Scientist: A loop tryptophan stands out at this site on F-box/LRR-repeat protein 20. The target sequence is: MSLKALSEGCPLLEQLNISWCDQVTKDGIQALVRGCGGLKALFLKGCTQLEDEALKYIGAHCPELVTLNLQTCLQITDEGLITICRGCHKLQSLCASGCSNITDAILNALGQNCPRLRILEVSRCSQLTDVGFTTLARNCHELEKMDLEECVQITDSTLIQLSIHCPRLQVLGTLPESLPV

The starting binder, a 68-residue minibinder with two helices, is: GLSAREKIAKLQVLNAEGDAHHDEMMRHSKLYRRLAAQANKDMEVYGQMEEARRKLRAVMAKVQAVLN

Modelled complex:
Amino acid sequence: MSLKALSEGCPLLEQLNISWCDQVTKDGIQALVRGCGGLKALFLKGCTQLEDEALKYIGAHCPELVTLNLQTCLQITDEGLITICRGCHKLQSLCASGCSNITDAILNALGQNCPRLRILEVSRCSQLTDVGFTTLARNCHELEKMDLEECVQITDSTLIQLSIHCPRLQVLGTLPESLPV
Amino acid sequence: GLSAREKIAKLQVLNAEGDAHHDEMMRHSKLYRRLAAQANKDMEVYGQMEEARRKLRAVMAKVQAVLN
């Protein structure tokens, strides 16, 4: 209800940050995006009730989206994020850190649909592998920043592929600051 | 009674507070997990993580109140 009122009051809204609202639901997101179809940036950190259906609404209604932050939205899977990639071709920044249910399928979808991607933060996404990052690197040449901390299945192979295909990469978080000794 | 624009402005402050508490929680979580991997479970660090989590939940309640 309250997100509906927000969209009615500000239908031309381009950026919204509702991070740390753990009670926002798919119905609230649907109302928001039906009223604010010009959204370019949406920050939903810690919105733990959101699931793939909420992302399907975003993908269907926000074709201008450039930035999406879903940090610790624990219920999100490949199905929802793939619909984001297919509906939001202008995406340049995606954070899905802590979304442990995503796999290489999303890296493939980003490569296929979002070639302007500049920032990808997927720390603690333990199901991602070198295969997915290789595909991503070969398709998203504009990458400037990546956070892969605690992506426990990647090896130097990913770093090599990023160095070959992503010449603009300036920030890369991969250090598993594990115990040095 | 707040307008949509006033709600958005209040959210900016609360978002920054929530981010700060979340970052603090994650810092202590990483330290706790690192020490536990060395067979050194530090319950003071775990307690610091839980306190940051409680502060984050308080921000979450304030965010919800703004949106209501």
């Amino acid at each position: 209800m309250s997100l509906k009122a927000l969209s009615e009051g500000c239908p031309l809204l381009e950026q919204l940050n509702i991070s740390w609202c753990d009670q926002v639901t798919k119905d609230g997101i649907q109302a928001l995006v039906r009223g604010c179809g010009g959204l370019k940036a949406l920050f939903l950190k810690g919105c733990t009730q959101l699931e793939d259906e909420a992302l399907k609404y975003i993908g269907a209604h926000c074709p201008e989206l450039v930035t999406l932050n879903l940090q610790t939205c624990l219920q999100i899977t490949d199905e929802g994020l793939i619909t984001i990639c297919r509906g939001c071709h202008k995406l340049q920044s995606l954070c899905a850190s802590g979304c442990s249910n995503i796999t290489d399928a999303i890296l493939n979808a980003l490569g296929q649909n979002c070639p302007r991607l500049r920032i990808l933060e997927v720390s603690r996404c333990s199901q991602l592998t070198d295969v997915g990052f290789t595909t991503l690197a070969r398709n998203c040449h504009e990458l400037e920043k990546m956070d892969l901390e605690e992506c426990v299945q990647i090896t130097d192979s990913t770093l090599i592929q990023l160095s070959i295909h992503c010449p603009r990469l300036q920030v890369l978080g991969t250090l598993p600051e594990s115990l040095p000794v | 009674g707040l307008s949509a624009r006033e709600k958005i402005a209040k959210l900016q402050v609360l978002n920054a507070e929530g981010d700060a508490h979340h970052d603090e929680m994650m810092r202590h979580s990483k330290l706790y997990r690192r020490l536990a991997a060395q067979a050194n479970k530090d319950m003071e660090v775990y307690g610091q993580m839980e306190e940051a989590r409680r502060k984050l939940r308080a921000v979450m309640a304030k965010v919800q109140a703004v949106l209501n």

Colleague: That is the target's Trp20, which both binder helices touch. All structures and binding outcomes here are computed from models, not measured.

Scientist: The first candidate changes histidine 22 to phenylalanine, methionine 25 to tryptophan and asparagine 68 to glutamine. His22 rests on target Trp20, Met25 has no lasting contact, and Asn68 grazes target Ser2. True or false: this favors binding over the start.

Colleague: True, as predicted, and it becomes the current lead. Phe22 keeps Trp20 and adds target Gln71 and Thr72, while the other two gain nothing. The larger, nonpolar ring plausibly covers this patch better, though no replacement is isolated.

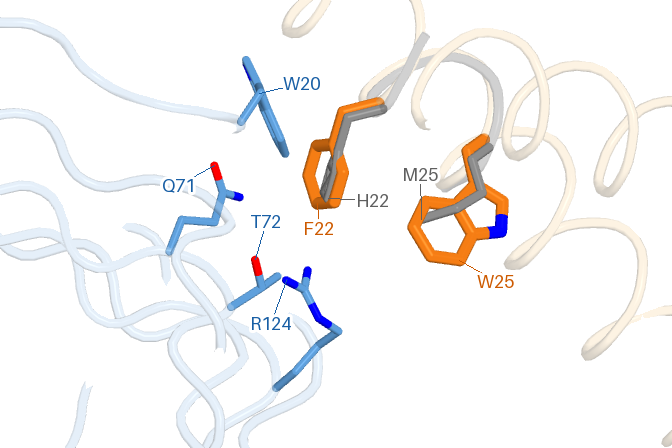
Histidine 22 to phenylalanine and methionine 25 to tryptophan near target Trp20, Gln71, Thr72 and Arg124, with old side chains gray, new ones orange and target residues blue. Dashes in these pictures mark polar contacts in a single prediction; the discussion ignores those that don't recur across predictions.

Scientist: Take phenylalanine 22 to tyrosine, arginine 33 to phenylalanine and leucine 67 to phenylalanine. Arg33 forms a salt bridge with target Glu150, and Leu67 lies against target Ile18 and Cys21. Will the binder engage more strongly?

Colleague: No, much less strongly in the model. Tyr22 hydrogen-bonds to target Arg124 but loses Gln71, Phe67 adds target Met1 and Leu3, and Phe33 makes no lasting contact. The lost charge pair may contribute, as may crowding by the larger rings.

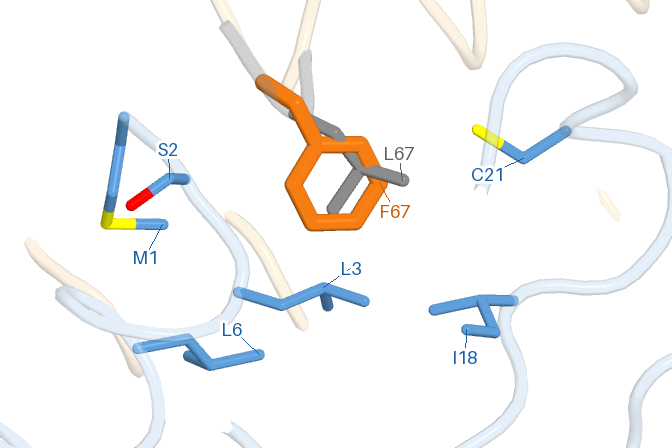
Leucine 67 to phenylalanine near target Leu3, Ile18 and Cys21.

Scientist: Does phenylalanine 22 to tryptophan, with arginine 34 to methionine and methionine 60 to leucine, enhance binding? Arg34 touches target Leu179, and Met60 spans target Trp20 and Asp22.

Colleague: No, it sharply reduces predicted binding. The binder finds no reliable placement, so new contacts cannot be read. Tryptophan may be too bulky at 22, but that is a guess.

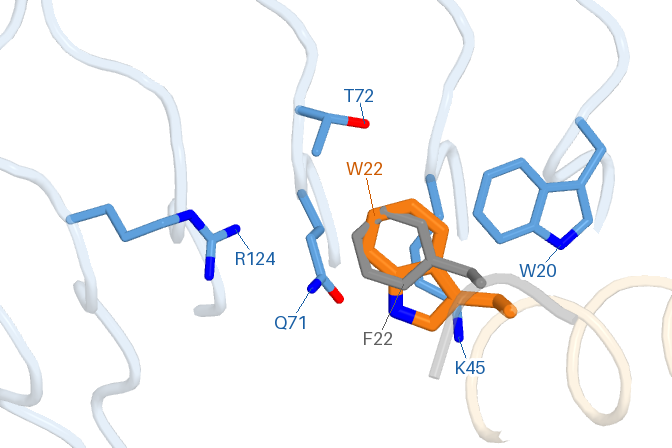
Phenylalanine 22 to tryptophan near target Trp20, Gln71 and Thr72.

Scientist: Suppose we change phenylalanine 22 to lysine, and glutamine 64, which touches target Gln23, to threonine. What happens?

Colleague: Computed binding drops steeply, and the binding position is uncertain. Lysine presumably replaces ring packing with an unwelcome charge near target Lys45, while branched threonine suits helices less well.

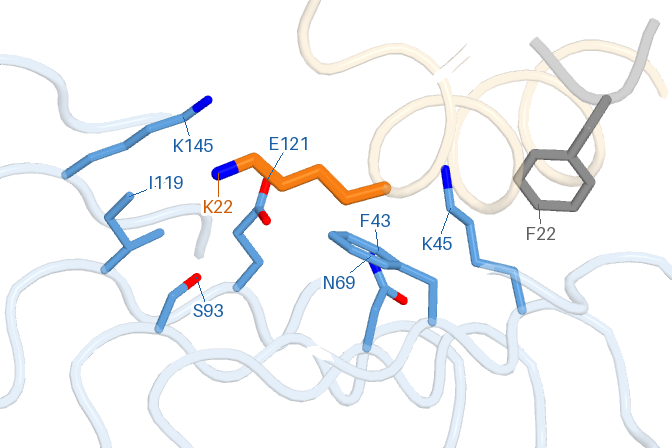
Phenylalanine 22 to lysine, laid onto the earlier pose, near target Phe43, Lys45 and Glu121.

Scientist: Binder Asn15 hydrogen-bonds to target Asn17. True or false: asparagine 15 to alanine, with glutamine 64 to asparagine beside target Gln23, favors binding.

Colleague: True in the model, making this the current lead. Ala15 sits against Asn17, and its backbone hydrogen-bonds to target Trp20. Asn64 hydrogen-bonds to target Asp22 and the Gln23 backbone. Shorter side chains may allow a closer fit, since the first helix also gains contacts with target Leu6 and Cys10.

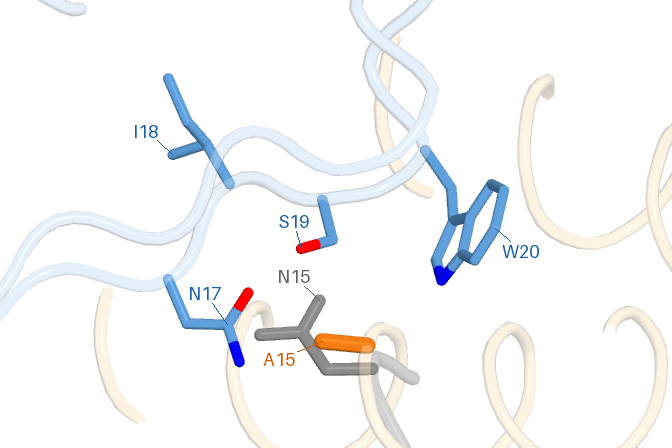
Asparagine 15 to alanine near target Asn17 and Trp20.

Scientist: Binder Gln12 brushes target Gln15 and Asn17, while Asp19 hydrogen-bonds to target Trp20 and pairs with Lys45. Will glutamine 12 to aspartate plus aspartate 19 to glutamine strengthen engagement?

Colleague: No, it is predicted to be far weaker, and the binder shifts. Asp12 only grazes Asn17. Neutral Gln19 hydrogen-bonds to Lys45 but loses the salt bridge and the Trp20 bond, a plausible cost, though either replacement could be responsible.

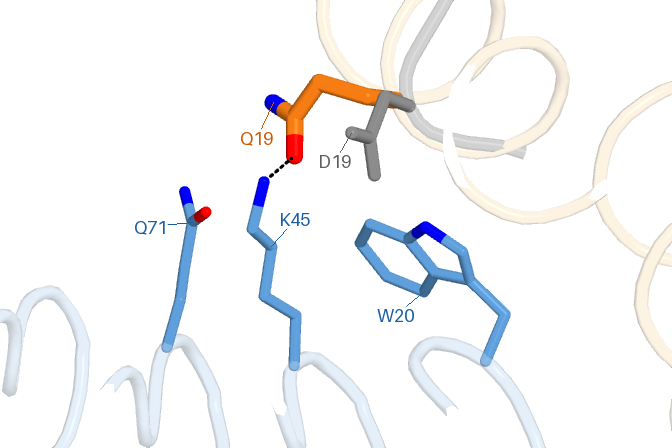
Aspartate 19 to glutamine near target Trp20 and Lys45.

Scientist: Does glutamine 12 to alanine alone, at that light contact with target Gln15 and Asn17, enhance binding?

Colleague: No, modelled binding falls greatly, with no dependable arrangement of the complex. Such faint contacts don't explain it. It does caution against blaming the previous result on position 19 alone.

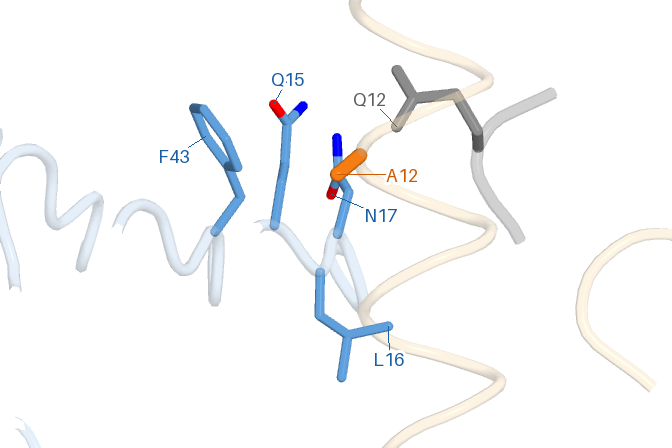
Glutamine 12 to alanine, laid onto the earlier pose, near target Gln15 and Asn17.

Scientist: Binder Gly18 just grazes target Trp20. What happens with glycine 18 to phenylalanine?

Colleague: Predicted binding decreases greatly, and the model cannot place the binder with confidence. Glycine has no side chain, so a ring here probably intrudes on space that Trp20 needs.

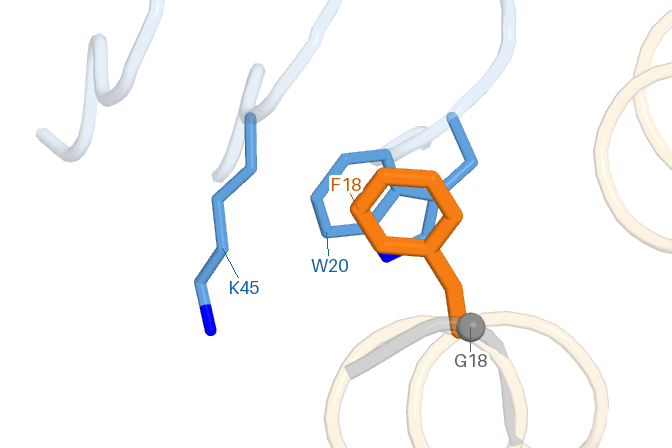
Glycine 18 to phenylalanine, laid onto the earlier pose, near target Trp20 and Lys45.

Scientist: Ala39, in the binder's connecting loop, has no persistent target contact. True or false: alanine 39 to glycine favors binding.

Colleague: True, by prediction, and this is now the current lead. Gly39 makes no lasting contact either, so contacts offer no explanation. Glycine allows backbone angles that alanine resists, which might ease the turn between the helices.

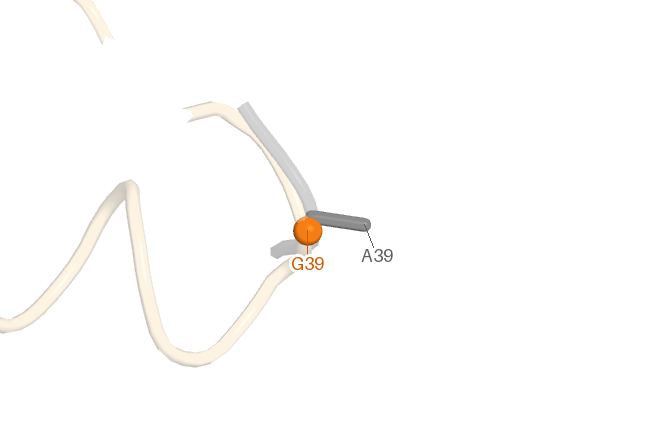
Alanine 39 to glycine, with no target residue close enough to draw.

Scientist: Consider leucine 14 to tyrosine, aspartate 19 to tyrosine and lysine 30 to valine. Leu14 skims target Trp20, Asp19 holds target Trp20 and Lys45, and Lys30 pairs with target Glu149. Will the binder engage more strongly?

Colleague: No, far less strongly, the model says. Tyr19 hydrogen-bonds to target Asn17 and Ser19, Tyr14 still only skims Trp20, and Val30 brushes target Leu179. Two salt bridges vanish, and the new bonds apparently cannot compensate.

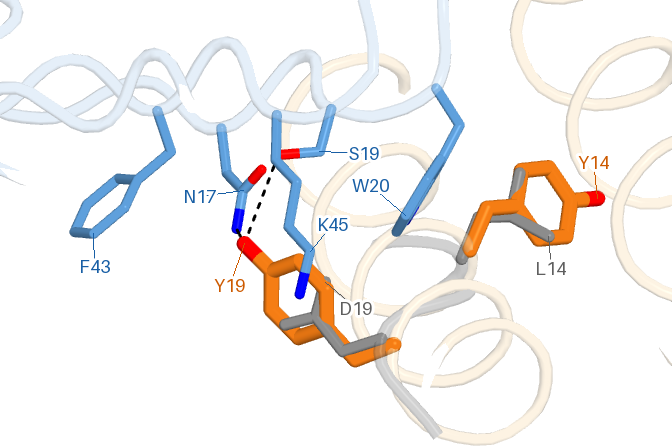
Aspartate 19 to tyrosine and leucine 14 to tyrosine near target Asn17, Ser19, Trp20 and Lys45.

Scientist: Does leucine 67 to valine, against target Ile18 and Cys21, enhance binding?

Colleague: No, predicted binding is about the same, so the current lead stays. Val67 keeps Cys21, trades Ile18 for target Leu3, and makes a backbone hydrogen bond to target Ser2. One nonpolar contact seems to stand in for another.

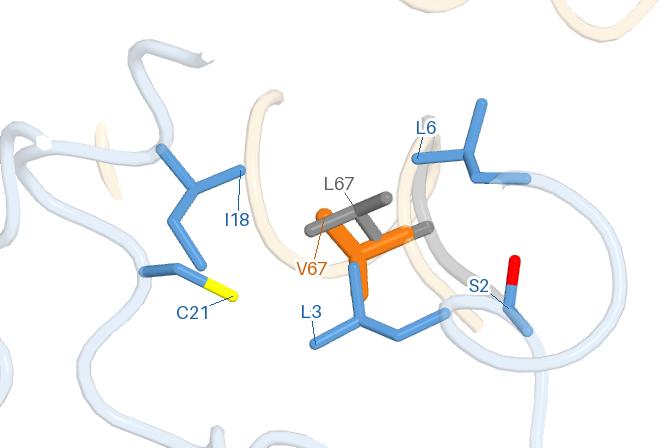
Leucine 67 to valine near target Ser2, Leu3, Ile18 and Cys21.

Scientist: Suppose we combine glycine 18 to tryptophan and phenylalanine 22 to valine, both beside target Trp20, with leucine 67 to tyrosine by target Ile18 and Cys21. What happens?

Colleague: Expected binding drops sharply, with no trustworthy placement. That fits the earlier suggestion of crowding at 18, though losing the ring at 22 or enlarging 67 could also matter.

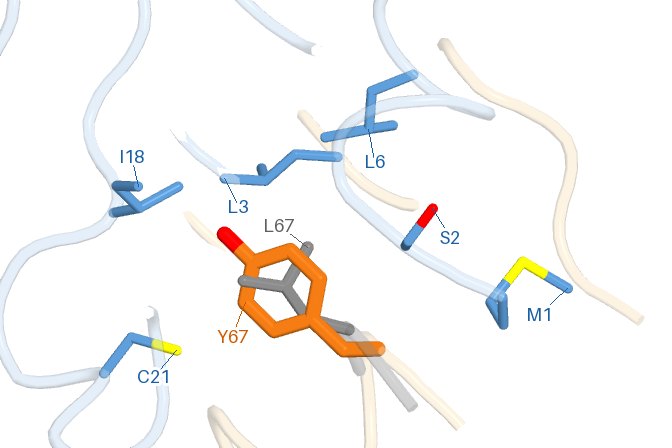
Leucine 67 to tyrosine, laid onto the earlier pose, near target Leu3, Ile18 and Cys21.

Scientist: Binder Ile8 nestles among target Leu6, Cys10, Leu13 and Leu16, and Arg33 pairs with target Glu150. True or false: isoleucine 8 to valine with arginine 33 to lysine favors binding.

Colleague: False; computed binding is essentially unaffected, and we keep the current lead. Val8 loses Cys10 but retains all three leucines, probably enough nonpolar packing. Lys33 has no lasting contact, so the Glu150 bridge looks dispensable, and its loss is unlikely to explain the Phe33 candidate by itself.

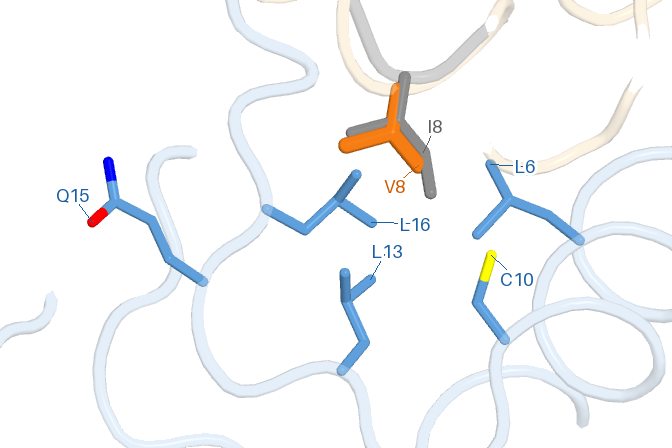
Isoleucine 8 to valine near target Leu6, Cys10, Leu13 and Leu16.

Scientist: Binder Ala4 touches target Leu6 and Gly9, Lys7 touches Leu6, and Arg34 touches target Leu179. Will alanine 4 to arginine, lysine 7 to arginine and arginine 34 to glutamate strengthen engagement?

Colleague: No, it is much weaker in the prediction. Both new arginines reach target Met1 and leave Leu6, while Glu34 has no lasting contact. Bulky charged groups may fit the nonpolar patch poorly, but position 34 could share the blame.

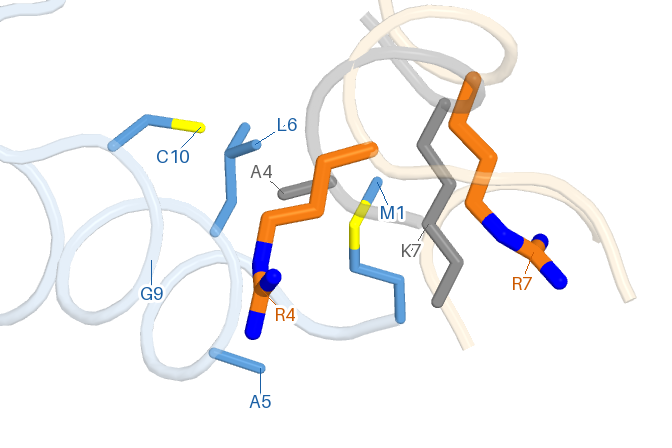
Alanine 4 to arginine and lysine 7 to arginine near target Met1, Leu6, Gly9 and Cys10.

Scientist: Does leucine 11 to threonine, with phenylalanine 22 to leucine and leucine 56 to tyrosine, enhance binding? Leu11 brushes target Leu6, Asn17 and Ile18, and the other two rest on target Trp20.

Colleague: No, it greatly reduces modelled binding and leaves the binder's position unresolved. Reshaping two residues around Trp20 at once may spoil its fit, though no single cause can be identified.

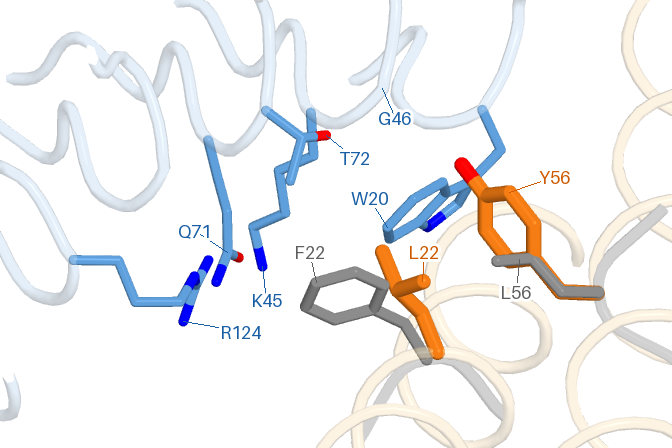
Phenylalanine 22 to leucine and leucine 56 to tyrosine, laid onto the earlier pose, near target Trp20, Gln71 and Thr72.

Scientist: What happens with leucine 56 to isoleucine and methionine 60 to threonine? Both contact target Trp20, and Met60 also meets target Asp22.

Colleague: Predicted binding stays roughly put, as does the current lead. Both keep their partners, and Thr60 adds a hydrogen bond to the Trp20 backbone. That may offset the contacts lost between binder Val63 and Trp20, and binder Leu67 and target Ile18.

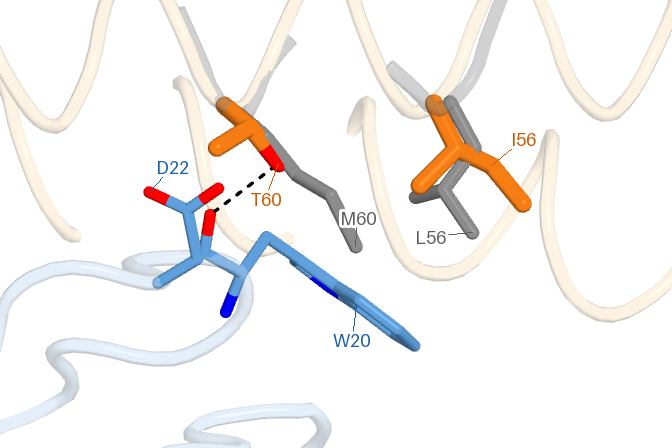
Methionine 60 to threonine and leucine 56 to isoleucine near target Trp20 and Asp22.

Scientist: The binder's terminal Gln68 has no stable target contact. True or false: glutamine 68 to alanine favors binding.

Colleague: False; predicted binding hardly changes. Ala68 only grazes target Ser2, so this side chain probably matters little.

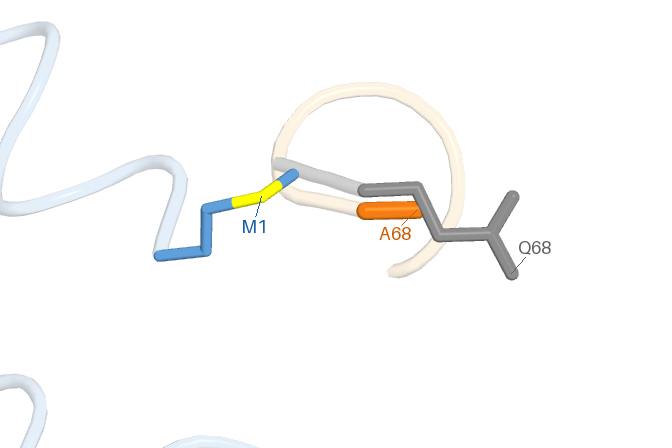
Glutamine 68 to alanine near target Met1.

Scientist: Which design is best overall?

Colleague: The current lead, predicted to bind far better than the start. It carries Phe22, Trp25, Gln68, Ala15, Asn64 and Gly39, and its sequence is: GLSAREKIAKLQVLAAEGDAHFDEWMRHSKLYRRLAAQGNKDMEVYGQMEEARRKLRAVMAKVNAVLQ

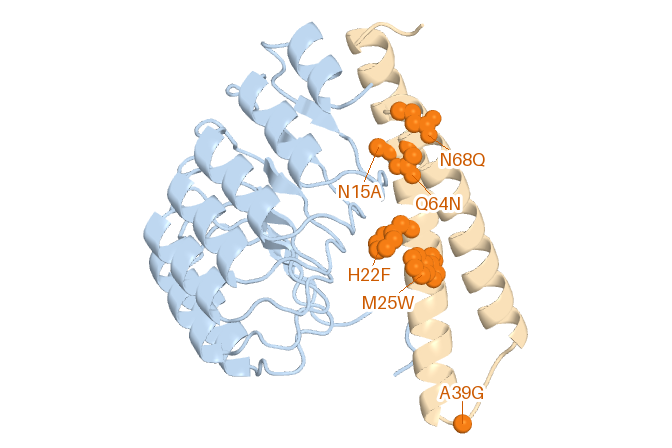
The final complex, with the target pale blue, the binder pale orange and side chains that differ from the start as orange spheres.

Scientist: So what does this target want from a binder?

Colleague: The predictions favor enclosing target Trp20 with binder Phe22 and the nonpolar Leu56, Met60 and Val63, though isoleucine at 56 with threonine at 60 is tolerated. They favor Gly18 and a small Ala15 alongside, Asp19 linking target Trp20 and Lys45, and a short polar Asn64 by target Asp22 and Gln23. Binder positions 8 and 67 suit aliphatic side chains, and Ala4 fits against target Leu6. Lys30 pairs with target Glu149, while the neighboring Arg33 bridge seems optional. Gln12 and Gly39 are favored for reasons the contacts don't reveal.

The predictions argue against bulk at 18 and against trimming Gln12. Replacing Phe22, removing the charge at 19 or putting arginines at 4 and 7 also looks risky, although those replacements only ever appear alongside others.